Predicted effects of mutations in a two-helix minibinder against prephenate dehydrogenase

The target is prephenate dehydrogenase from Alphaproteobacteria, an enzyme of tyrosine biosynthesis; the chain used here may be one domain of it. The binder is a minibinder of 81 residues. The structures are models and the outcomes are computed from them, so every effect on binding described below is a prediction, not a measurement.

Target sequence: MSFLIKQLTIVGVGLMGASLALALKRKDLVGEVVGVDRRRNSLDYALENGVIDRATTSIAEGAKGASVVLIATPVAAIVPTVKDCLPGLEPGCVVTDVGSVKGNIVAQCEAMMPEGCSFVGGHPIAGREHSGVEAALASLFDGSRTILTPSDTTDKQAVELISEMWEAVGAGVEKMEPAWHDQVLAATSHLPHLMAYNVVNTLSDLEDHLRSEVFRYAASGFRDFTRIASSDPTMWRDICLENRDAILTILNRFRDDLDKLTTRVESGDADGLYGIFARSKDTRQRILQENKVLRGD

Starting binder sequence: NEELIERLEELIEHLARLMKFYPSVAKDKEEYRAEYEENPNGYNPYIYEAYFADYKEDLESLLEMIEDVLEQIIEVLEELQ

In silico complex, binder last:
Amino acid sequence: MSFLIKQLTIVGVGLMGASLALALKRKDLVGEVVGVDRRRNSLDYALENGVIDRATTSIAEGAKGASVVLIATPVAAIVPTVKDCLPGLEPGCVVTDVGSVKGNIVAQCEAMMPEGCSFVGGHPIAGREHSGVEAALASLFDGSRTILTPSDTTDKQAVELISEMWEAVGAGVEKMEPAWHDQVLAATSHLPHLMAYNVVNTLSDLEDHLRSEVFRYAASGFRDFTRIASSDPTMWRDICLENRDAILTILNRFRDDLDKLTTRVESGDADGLYGIFARSKDTRQRILQENKVLRGD
Amino acid sequence: NEELIERLEELIEHLARLMKFYPSVAKDKEEYRAEYEENPNGYNPYIYEAYFADYKEDLESLLEMIEDVLEQIIEVLEELQ
């Protein structure tokens, strides 16, 4: 056995899928890469630049003979795409994804697997300012983290194969239960993004003359805080729909905490306000210090 | 100067590849929109919108990459003075 993966099939040959293919090929870890995409020009580019070895627009055809099938589609398309792979899947195949939401996706995709096949939920936390197959980098995952989300029933050898794949391209692999992943990401990623959008919209809905003055005096703090409101609104719509329950939970907690803050402002509770802000400052500093230690380890 | 000229040649080749690819992605995006509009009932509208947004993001990225390469070309030309 000269390859970690005899055939890798990538469904969605964009930044993530193409970068993984490049990284594996440059380390001689994959025998054949099959690209599946509706975008014929992206497939042609990938063939011409050695990113993939064979191309098809048929998901089921691409899945045939694959040791690993990577679903690198938008989050809303993952479950239907796995369903479309089923006619081509062969015993021993591991299907995995790169989606940013896991819970229901893992449950549905595992339930669909034919006998002898496995689904391993994945979430590489990597990216760059550019997108598309032409932005692919063999080094994209160097020093990044990839979260794998096996369930209680996920085949352990399948999990180890996908772990080895991501480690080989430079990622540190972490494992979480699928529902826990979604709760953690709802707090650390989804809430901040939703708040950034909401802050911008709250200010833009002010009366015209006040809105003009507010935006005229907007400082670097506003720009820094709301930078992530420039993210793709279609992606965030789909995240909210796919991670609905976890997002609702954290939004409701945030709203309750905002009501408490509002009450203290309304009553002029100076000590209560100081306490809230001092605790937040200390907590943020501790979190940032803990992240330095974990990344340094 | 020879090192700068080699870098300039690489940048020009990269620019040429990006400029060639941009209209092909734009064409794929328009064809996808036309396919959807001819038969919207054959699509999940949220999945269509997600893929269409990917096309838009890829085109924006290509323009940014072209601008980045052009800026680097200008820098090299200024150093050759």
């Amino acid at each position: 056995m000269s390859f970690l993966i005899k055939q890798l099939t990538i469904v969605g040959v964009g930044l993530m899928g193409a970068s993984l293919a490049l990284a594996l090929k440059r380390k001689d870890l994959v025998g054949e890469v099959v690209g599946v995409d509706r975008r014929r020009n992206s497939l042609d580019y990938a063939l011409e630049n050695g990113v993939i070895d064979r191309a098809t627009t048929s998901i089921a055809e691409g899945a045939k003979g694959a040791s690993v099938v990577l679903i690198a589609t938008p989050v809303a398309a993952i479950v239907p795409t796995v369903k479309d792979c089923l006619p081509g899947l062969e015993p021993g195949c591991v299907v995995t994804d790169v989606g940013s939401v896991k819970g229901n996706i893992v449950a549905q995709c595992e339930a669909m697997m034919p006998e002898g096949c496995s689904f391993v939920g994945g979430h590489p936390i990597a990216g760059r300012e550019h997108s598309g197959v032409e932005a692919a980098l063999a080094s994209l995952f160097d020093g990044s983290r990839t979260i794998l989300t096996p369930s209680d029933t996920t085949d352990k050898q399948a999990v180890e194969l996908i772990s080895e794949m991501w480690e080989a391209v430079g990622a540190g692999v972490e494992k979480m239960e699928p529902a826990w992943h979604d709760q953690v990401l709802a707090a650390t990623s989804h809430l901040p993004h939703l708040m950034a959008y909401n802050v911008v919209n709250t200010l833009s809905d002010l009366e015209d003359h006040l809105r003009s003055e507010v935006f005229r005096y907007a400082a670097s703090g506003f720009r820094d805080f709301t930078r992530i409101a420039s993210s793709d609104p279609t992606m965030w719509r789909d995240i909210c729909l796919e991670n609905r329950d976890a997002i609702l939970t954290i939004l409701n907690r945030f709203r309750d905490d905002l009501d408490k803050l509002t009450t203290r402002v309304e009553s002029g509770d100076a000590d209560g306000l100081y306490g809230i802000f001092a605790r937040s400052k200390d907590t943020r500093q501790r979190i940032l210090q803990e992240n330095k230690v974990l990344r340094g380890d | 100067n020879e090192e700068l000229i080699e870098r300039l040649e690489e940048l020009i080749e990269h620019l040429a590849r990006l400029m060639k690819f941009y209209p092909s992605v734009a064409k794929d995006k328009e064809e996808y929109r036309a396919e959807y509009e001819e038969n919207p009932n054959g699509y999940n509208p949220y999945i269509y919108e997600a893929y269409f947004a990917d096309y838009k993001e890829d085109l924006e990225s290509l323009l940014e990459m072209i601008e980045d390469v052009l800026e680097q070309i200008i820098e090299v030309l200024e150093e050759l003075q």

In its predicted complex, the starting design lays two helices against the target. On the first, Phe21 packs against target Asn41, Tyr45, Val133 and Glu134, while Asp28 hydrogen-bonds to target Asn41. Further along, Tyr32 covers target Arg38, and Glu35 forms a salt bridge with the same arginine. The second helix makes a longer line of contacts. Glu49 pairs with target Arg237, and Ile47, Ala50 and Tyr51 pack around target Pro74, Ala76, Ala77 and Pro80. Asp58 forms a salt bridge with target Arg39 and hydrogen bonds at target Ser131 and Gly132. Near the end of the contact area, Ser61, Leu62 and Met65 lie against target His130, Ser131 and Glu134. The site is therefore mixed: arginines, a proline-rich nonpolar patch, and a loop with exposed polar groups.

The first mutant carries Tyr32 to His, on helix 1, and is predicted to be damaging relative to the starting design. Both side chains pack on target Arg38. Around them, however, Glu35 loses its salt bridge with that arginine and Tyr55 loses a hydrogen bond to it, while Tyr51 gains a packing contact there. A likely reason is that histidine's smaller, more polar ring covers the arginine less well than tyrosine does. The starting design remains the running best.

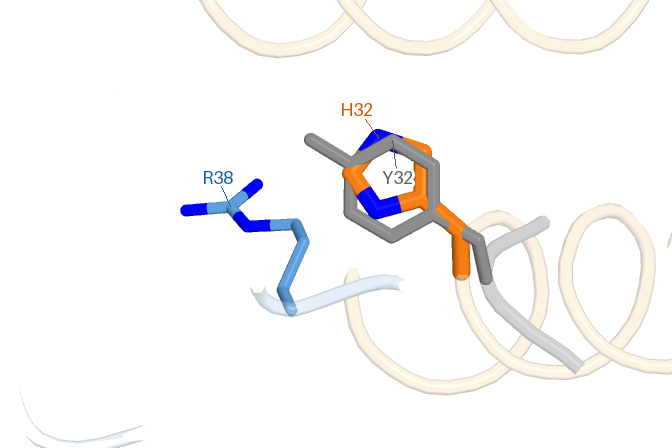
Tyr32 to His beside target Arg38, with the old side chain in gray, the new one in orange and the target residue in blue. Dashes in these pictures mark polar contacts in a single prediction; the text counts only contacts that most of the models share.

Next come two mutations on helix 2, Asp54 to Gln and Leu62 to Ala, and together they are predicted to be advantageous. Asp54 only grazes target Pro74, whereas Gln54 packs on it. Leu62 packs on target Glu134, and Ala62 has no steady contact with the target. Elsewhere, Arg17 gains a salt bridge with target Glu134, although Tyr55 and Asp68 lose hydrogen bonds to target Arg38 and His130. Replacing a short charged side chain with a longer neutral one plausibly suits the proline, but the two mutations are not separated, so neither can be credited alone. This mutant becomes the running best.

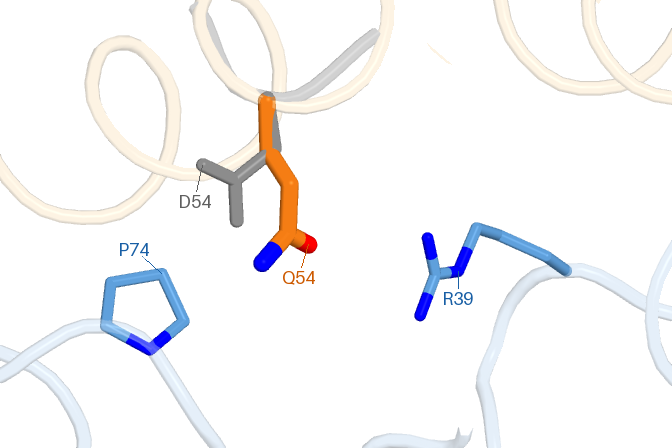
Asp54 to Gln, drawn with target Arg39 and Pro74.

Glu49 to Lys, on helix 2, is predicted to be damaging. In the running best, Glu49 forms a salt bridge with target Arg237. Lys49 still packs on that arginine, but now brings a second positive charge close to it. Asp28, on the other helix, also loses a hydrogen bond to target Ser42. The probable cause is the reversed charge, which turns an attraction into a repulsion. The running best is unchanged.

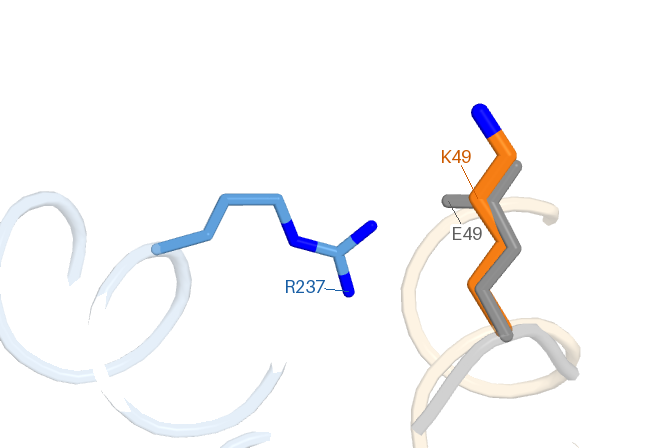
Glu49 to Lys, drawn with target Arg237.

The next mutant combines Asp28 to Asn on helix 1 with Glu64 to Val on helix 2, a pairing predicted to be damaging. Asp28 packs on target Arg39 and Asn41 and hydrogen-bonds to both the side chains and the backbone of target Asn41 and Ser42. Asn28 keeps only a hydrogen bond to Asn41 and packing on that residue. Val64, by contrast, gains packing on target His130, which Glu64 hardly reaches. Losing the negative charge at position 28, near a target arginine, may contribute, but the share of each mutation is unknown. The mutant is not carried forward.

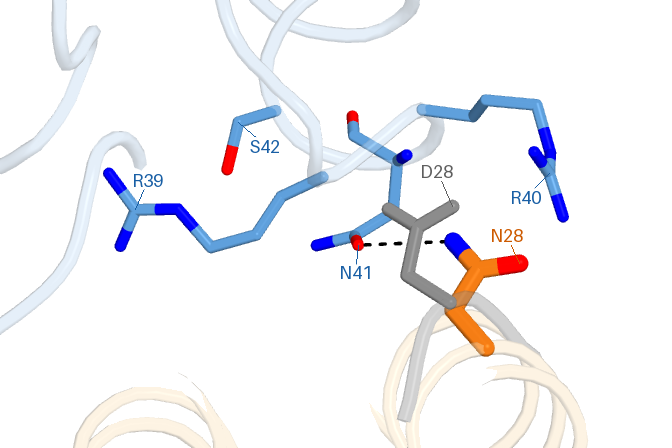
Asp28 to Asn, drawn with target Arg39, Arg40, Asn41 and Ser42.

Glu49 to Asp returns to the position facing target Arg237, and this mutation is predicted to be tolerated, with an outcome about level with the running best. The salt bridge to Arg237 is present with either residue. Aspartate is shorter by one carbon but has the same charge, which appears to be what matters here. With no gain, the running best keeps Glu49.

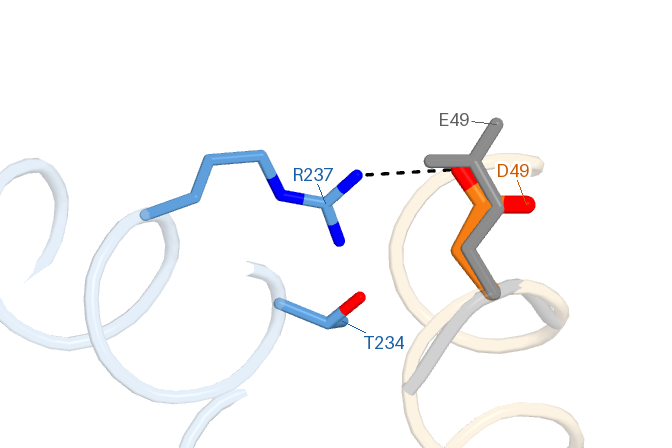
Glu49 to Asp, drawn with target Thr234 and Arg237.

Leu18 to Asn, on helix 1, is then joined with Ala53 to Ser, on helix 2; the double mutant is predicted to be damaging. Leu18 packs on target Glu134, while Asn18 scarcely meets it. Ser53 keeps the packing on target Thr234 and adds a hydrogen bond to target Asp232. At the same time His14 loses its hydrogen bond to target Glu134, and Glu57 moves its packing from target Ser131 to Asp232, a residue of like charge. One reading is that asparagine, smaller and more polar than leucine, gives up useful packing, and that the new hydrogen bond does not compensate. The two effects remain untested apart, and the running best stands.

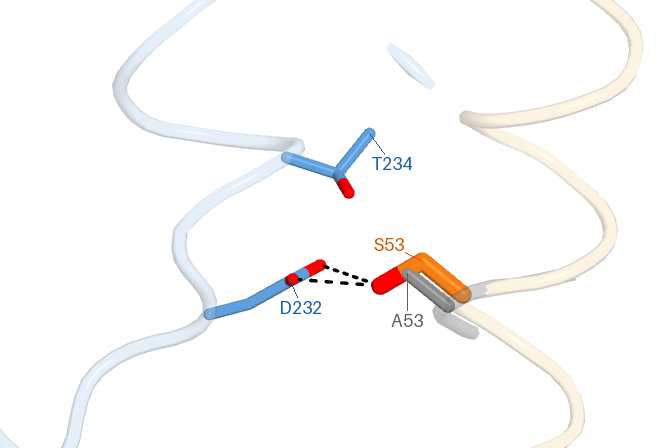
Ala53 to Ser, drawn with target Asp232 and Thr234.

Ser24 to Ala, a single mutation on helix 1, is predicted to be advantageous. Either residue packs on target Asn41, and no other contact change stands out, so the contacts do not explain the gain. Alanine is less polar than serine, and the serine side chain makes no hydrogen bond to the target in the running best, so little seems to be lost by removing its hydroxyl. Ala24 is carried forward in the new running best.

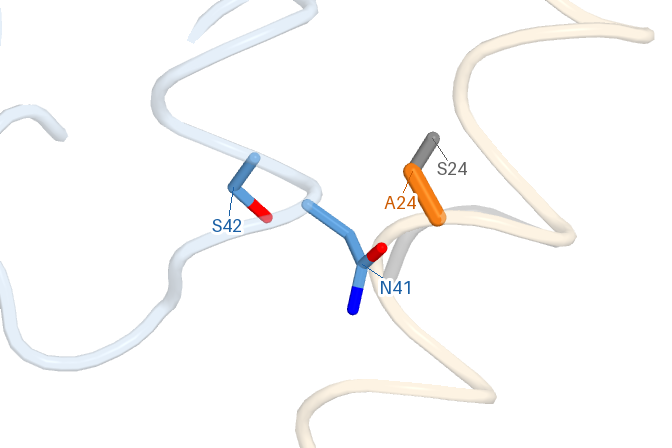
Ser24 to Ala, drawn with target Asn41 and Ser42.

His14 to Ile on helix 1 and Tyr55 to Val on helix 2 form the next mutant, which is predicted to be damaging. His14 hydrogen-bonds to target Glu134; Ile14 packs on target Ala136 instead. Tyr55 packs on target Arg38 and Arg39, and Val55 reaches only Arg39. The whole binder also shifts on the target, and the salt bridge from Arg17 to Glu134 and the packing of Leu18 on Glu134 both disappear. The loss of a polar partner for Glu134 and of a broad aromatic ring over the arginines may both play a part, but the shift prevents a clean assignment. The running best does not change.

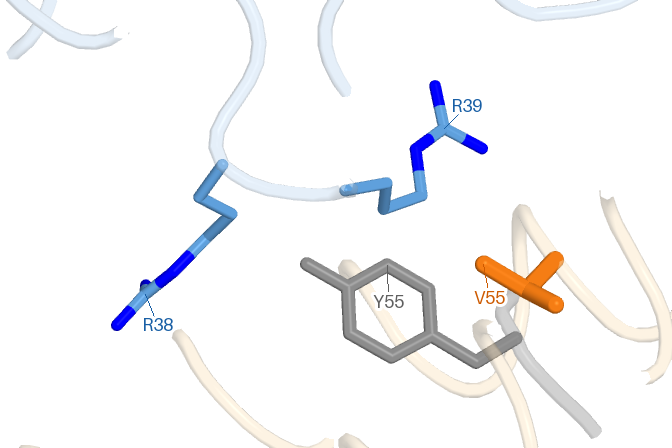
Tyr55 to Val, drawn with target Arg38 and Arg39.

Three mutations on helix 2 follow together: Tyr46 to Arg, Gln54 to Trp and Met65 to Asn. The combination is predicted to be advantageous. Tyr46 packs on target Arg237, to which its backbone hydrogen-bonds. Arg46 keeps both contacts, despite the like charge, and adds salt bridges with target Asp238 and Glu242 and packing on Leu241. Trp54 packs on target Gly12, Arg39 and Pro74, where Gln54 made only marginal contact. Asn65 gives up packing on target Glu134 for a hydrogen bond to it, and still packs on His130. Opposite charge at position 46 and a large aromatic surface at position 54 are reasonable explanations, though no single mutation can claim the gain. All three enter the running best.

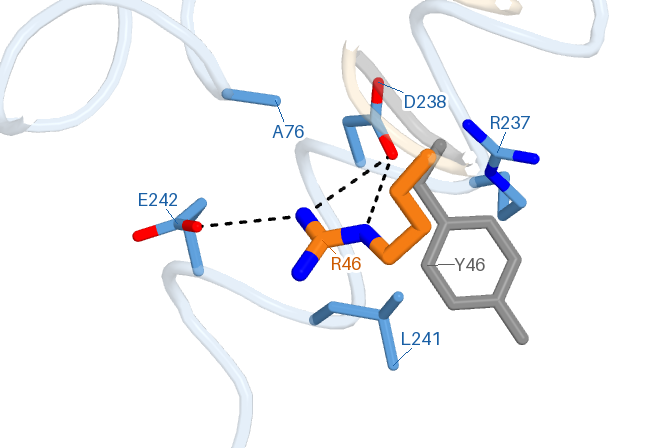
Tyr46 to Arg, drawn with target Ala76, Arg237, Asp238, Leu241 and Glu242.

Asp68 to Glu, near the end of the helix 2 contacts, is predicted to be tolerated, leaving the outcome about the same. Both residues hydrogen-bond to target His130, and both sit near target Glu129, whose charge is also negative. The extra length of glutamate seems to matter little when charge and contacts are preserved. Asp68 remains in the running best.

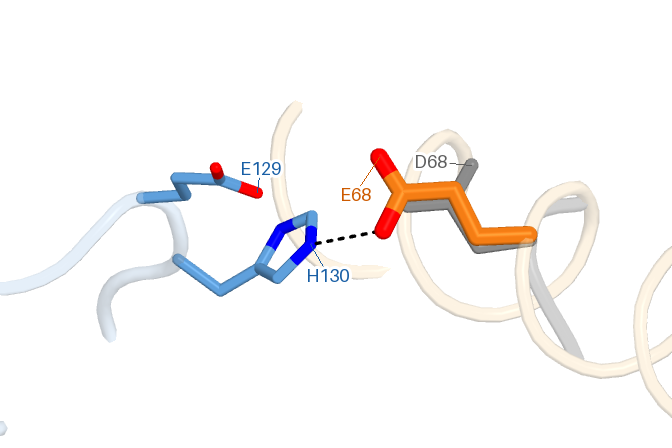
Asp68 to Glu, drawn with target Glu129 and His130.

The next mutant brings together Val25 to Asp and Glu35 to Leu on helix 1 and Asp58 to Asn on helix 2, and it is predicted to be strongly damaging. Asp58 has a salt bridge with target Arg39, hydrogen bonds to target Ser131 and the backbone of Gly132, and packing on Gly132. Asn58 retains all of these except the salt bridge. Asp25 comes near target Arg39, Arg40 and Asn41 without settling on them, and position 35 has no steady target contact before or after. His14 and Arg17 also lose their contacts with target Glu134. The missing charge at position 58 is a plausible contributor, but three mutations share the result. The running best is retained.

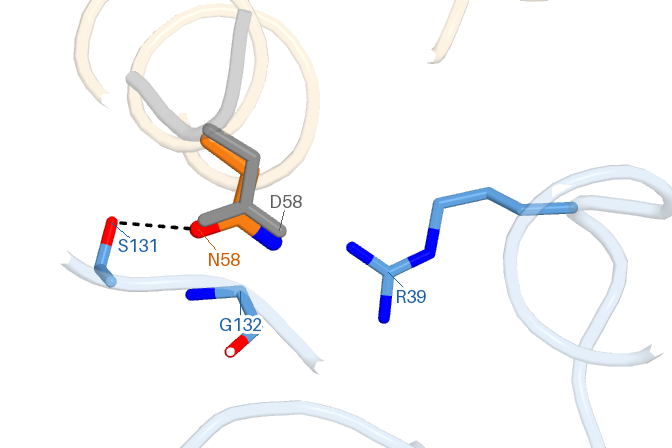
Asp58 to Asn, drawn with target Arg39, Ser131 and Gly132.

Glu35 to Asp, on helix 1, is predicted to be tolerated. Neither side chain holds a steady contact with the target in these models, and the negative charge is the same, so a nearly unchanged outcome is unsurprising. Glu35 stays in the running best.

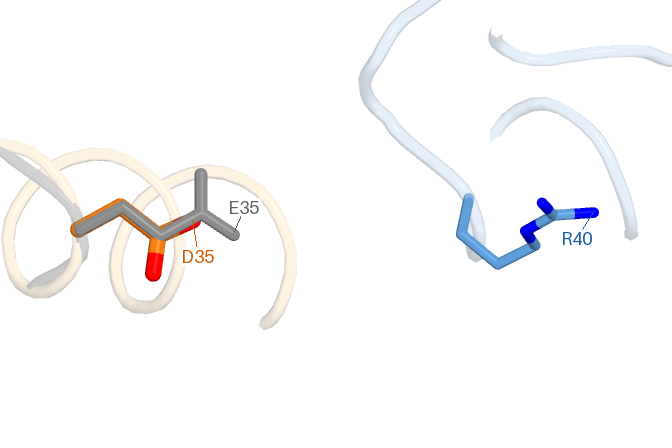
Glu35 to Asp, drawn with target Arg40.

Two neighboring helix 2 positions change in the next mutant, Ser61 to Gly and Glu64 to Met, with a combined effect predicted to be damaging. Ser61 packs on target Ser131 and hydrogen-bonds to its backbone; Gly61, lacking a side chain, loses both contacts. Met64 gains packing on target His130, yet Arg17 loses its salt bridge with target Glu134. The loss of serine's hydroxyl is a likely factor, but it is not isolated from the change at position 64. The running best is kept.

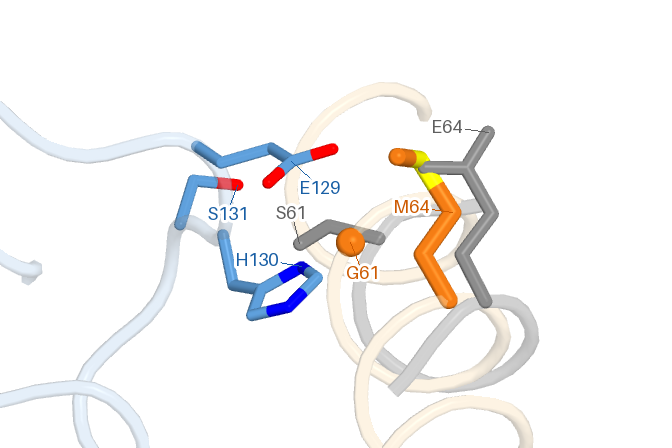
Ser61 to Gly and Glu64 to Met, drawn with target Glu129, His130 and Ser131.

Asp58 to His tests position 58 by itself, and the mutation is predicted to be strongly damaging. The salt bridge with target Arg39 and the hydrogen bonds at Ser131 and Gly132 all vanish. His58 turns instead to target Gly14 and Leu15, packing on both and hydrogen-bonding to the backbone of Leu15. Glu35 picks up a salt bridge with Arg39, which evidently does not make up for the loss. The simplest inference is that this spot needs a negative charge, which histidine cannot supply. Asp58 remains in the running best.

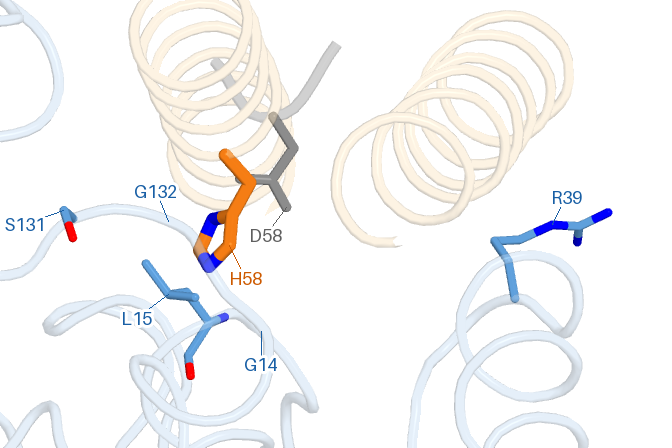
Asp58 to His, drawn with target Gly14, Leu15, Arg39, Ser131 and Gly132.

The last mutant pairs Val25 to Ala on helix 1 with Ser61 to Ala on helix 2 and is predicted to be damaging. Position 25 only skims target Ser42 with either residue. Ala61 still packs on target Ser131, and on His130 as well, but the hydrogen bond to the backbone of Ser131 is gone. Phe21 and Lys27 also lose some packing, on target Gly132 and Asn41. Alanine's lack of a polar group at position 61 may explain part of the drop, although the change at position 25 is not ruled out. The running best is therefore the final design.

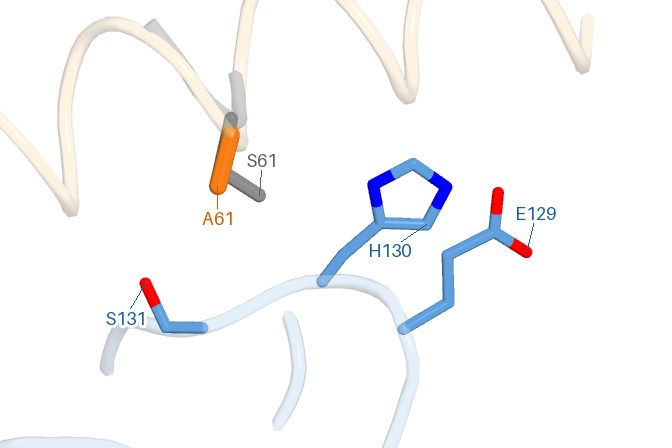
Ser61 to Ala, drawn with target Glu129, His130 and Ser131.

The overall best is the mutant that introduced Arg46, Trp54 and Asn65, which also carries Ala24 and Ala62 from earlier steps. It is predicted to be far better than the starting design, and its modelled interface is confident.

Final binder sequence: NEELIERLEELIEHLARLMKFYPAVAKDKEEYRAEYEENPNGYNPRIYEAYFAWYKEDLESALENIEDVLEQIIEVLEELQ

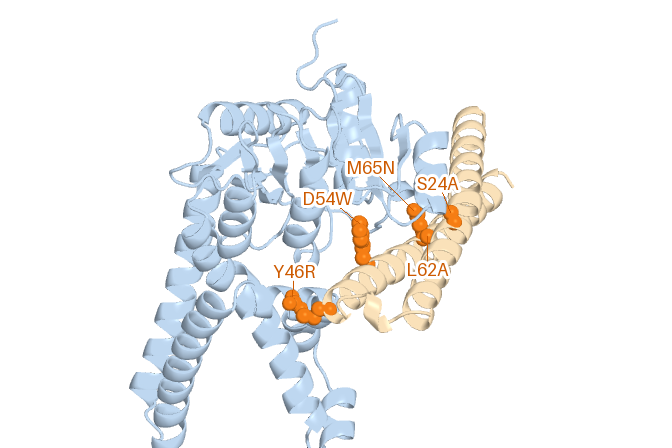
The whole final complex, with the target in pale blue, the binder in pale orange and the side chains that differ from the start as orange spheres.

Taken together, the predictions favor a binder that matches the charges of this target closely. Position 58 carries the clearest demand: aspartate, facing target Arg39 and the Ser131–Gly132 loop, with histidine strongly damaging alone and asparagine strongly damaging in company. Position 49 calls for a negative side chain opposite target Arg237; glutamate and aspartate serve about equally, and lysine should be avoided. Aspartate also looks preferable at position 28, and a small hydroxyl side chain at position 61, though both lessons rest on combined mutations. Tyrosine is favored over histidine at position 32, against target Arg38, and alanine over serine at position 24, against target Asn41. Arginine at position 46, near target Asp238 and Glu242, and tryptophan at position 54, over target Pro74 and Arg39, belong to a favorable combination, without proof that each helps. Leucine at position 18, histidine at 14 and tyrosine at 55 are best kept until their replacements are tested singly. Positions 35 and 68 accept an exchange between aspartate and glutamate, so they offer some freedom as long as the charge is kept.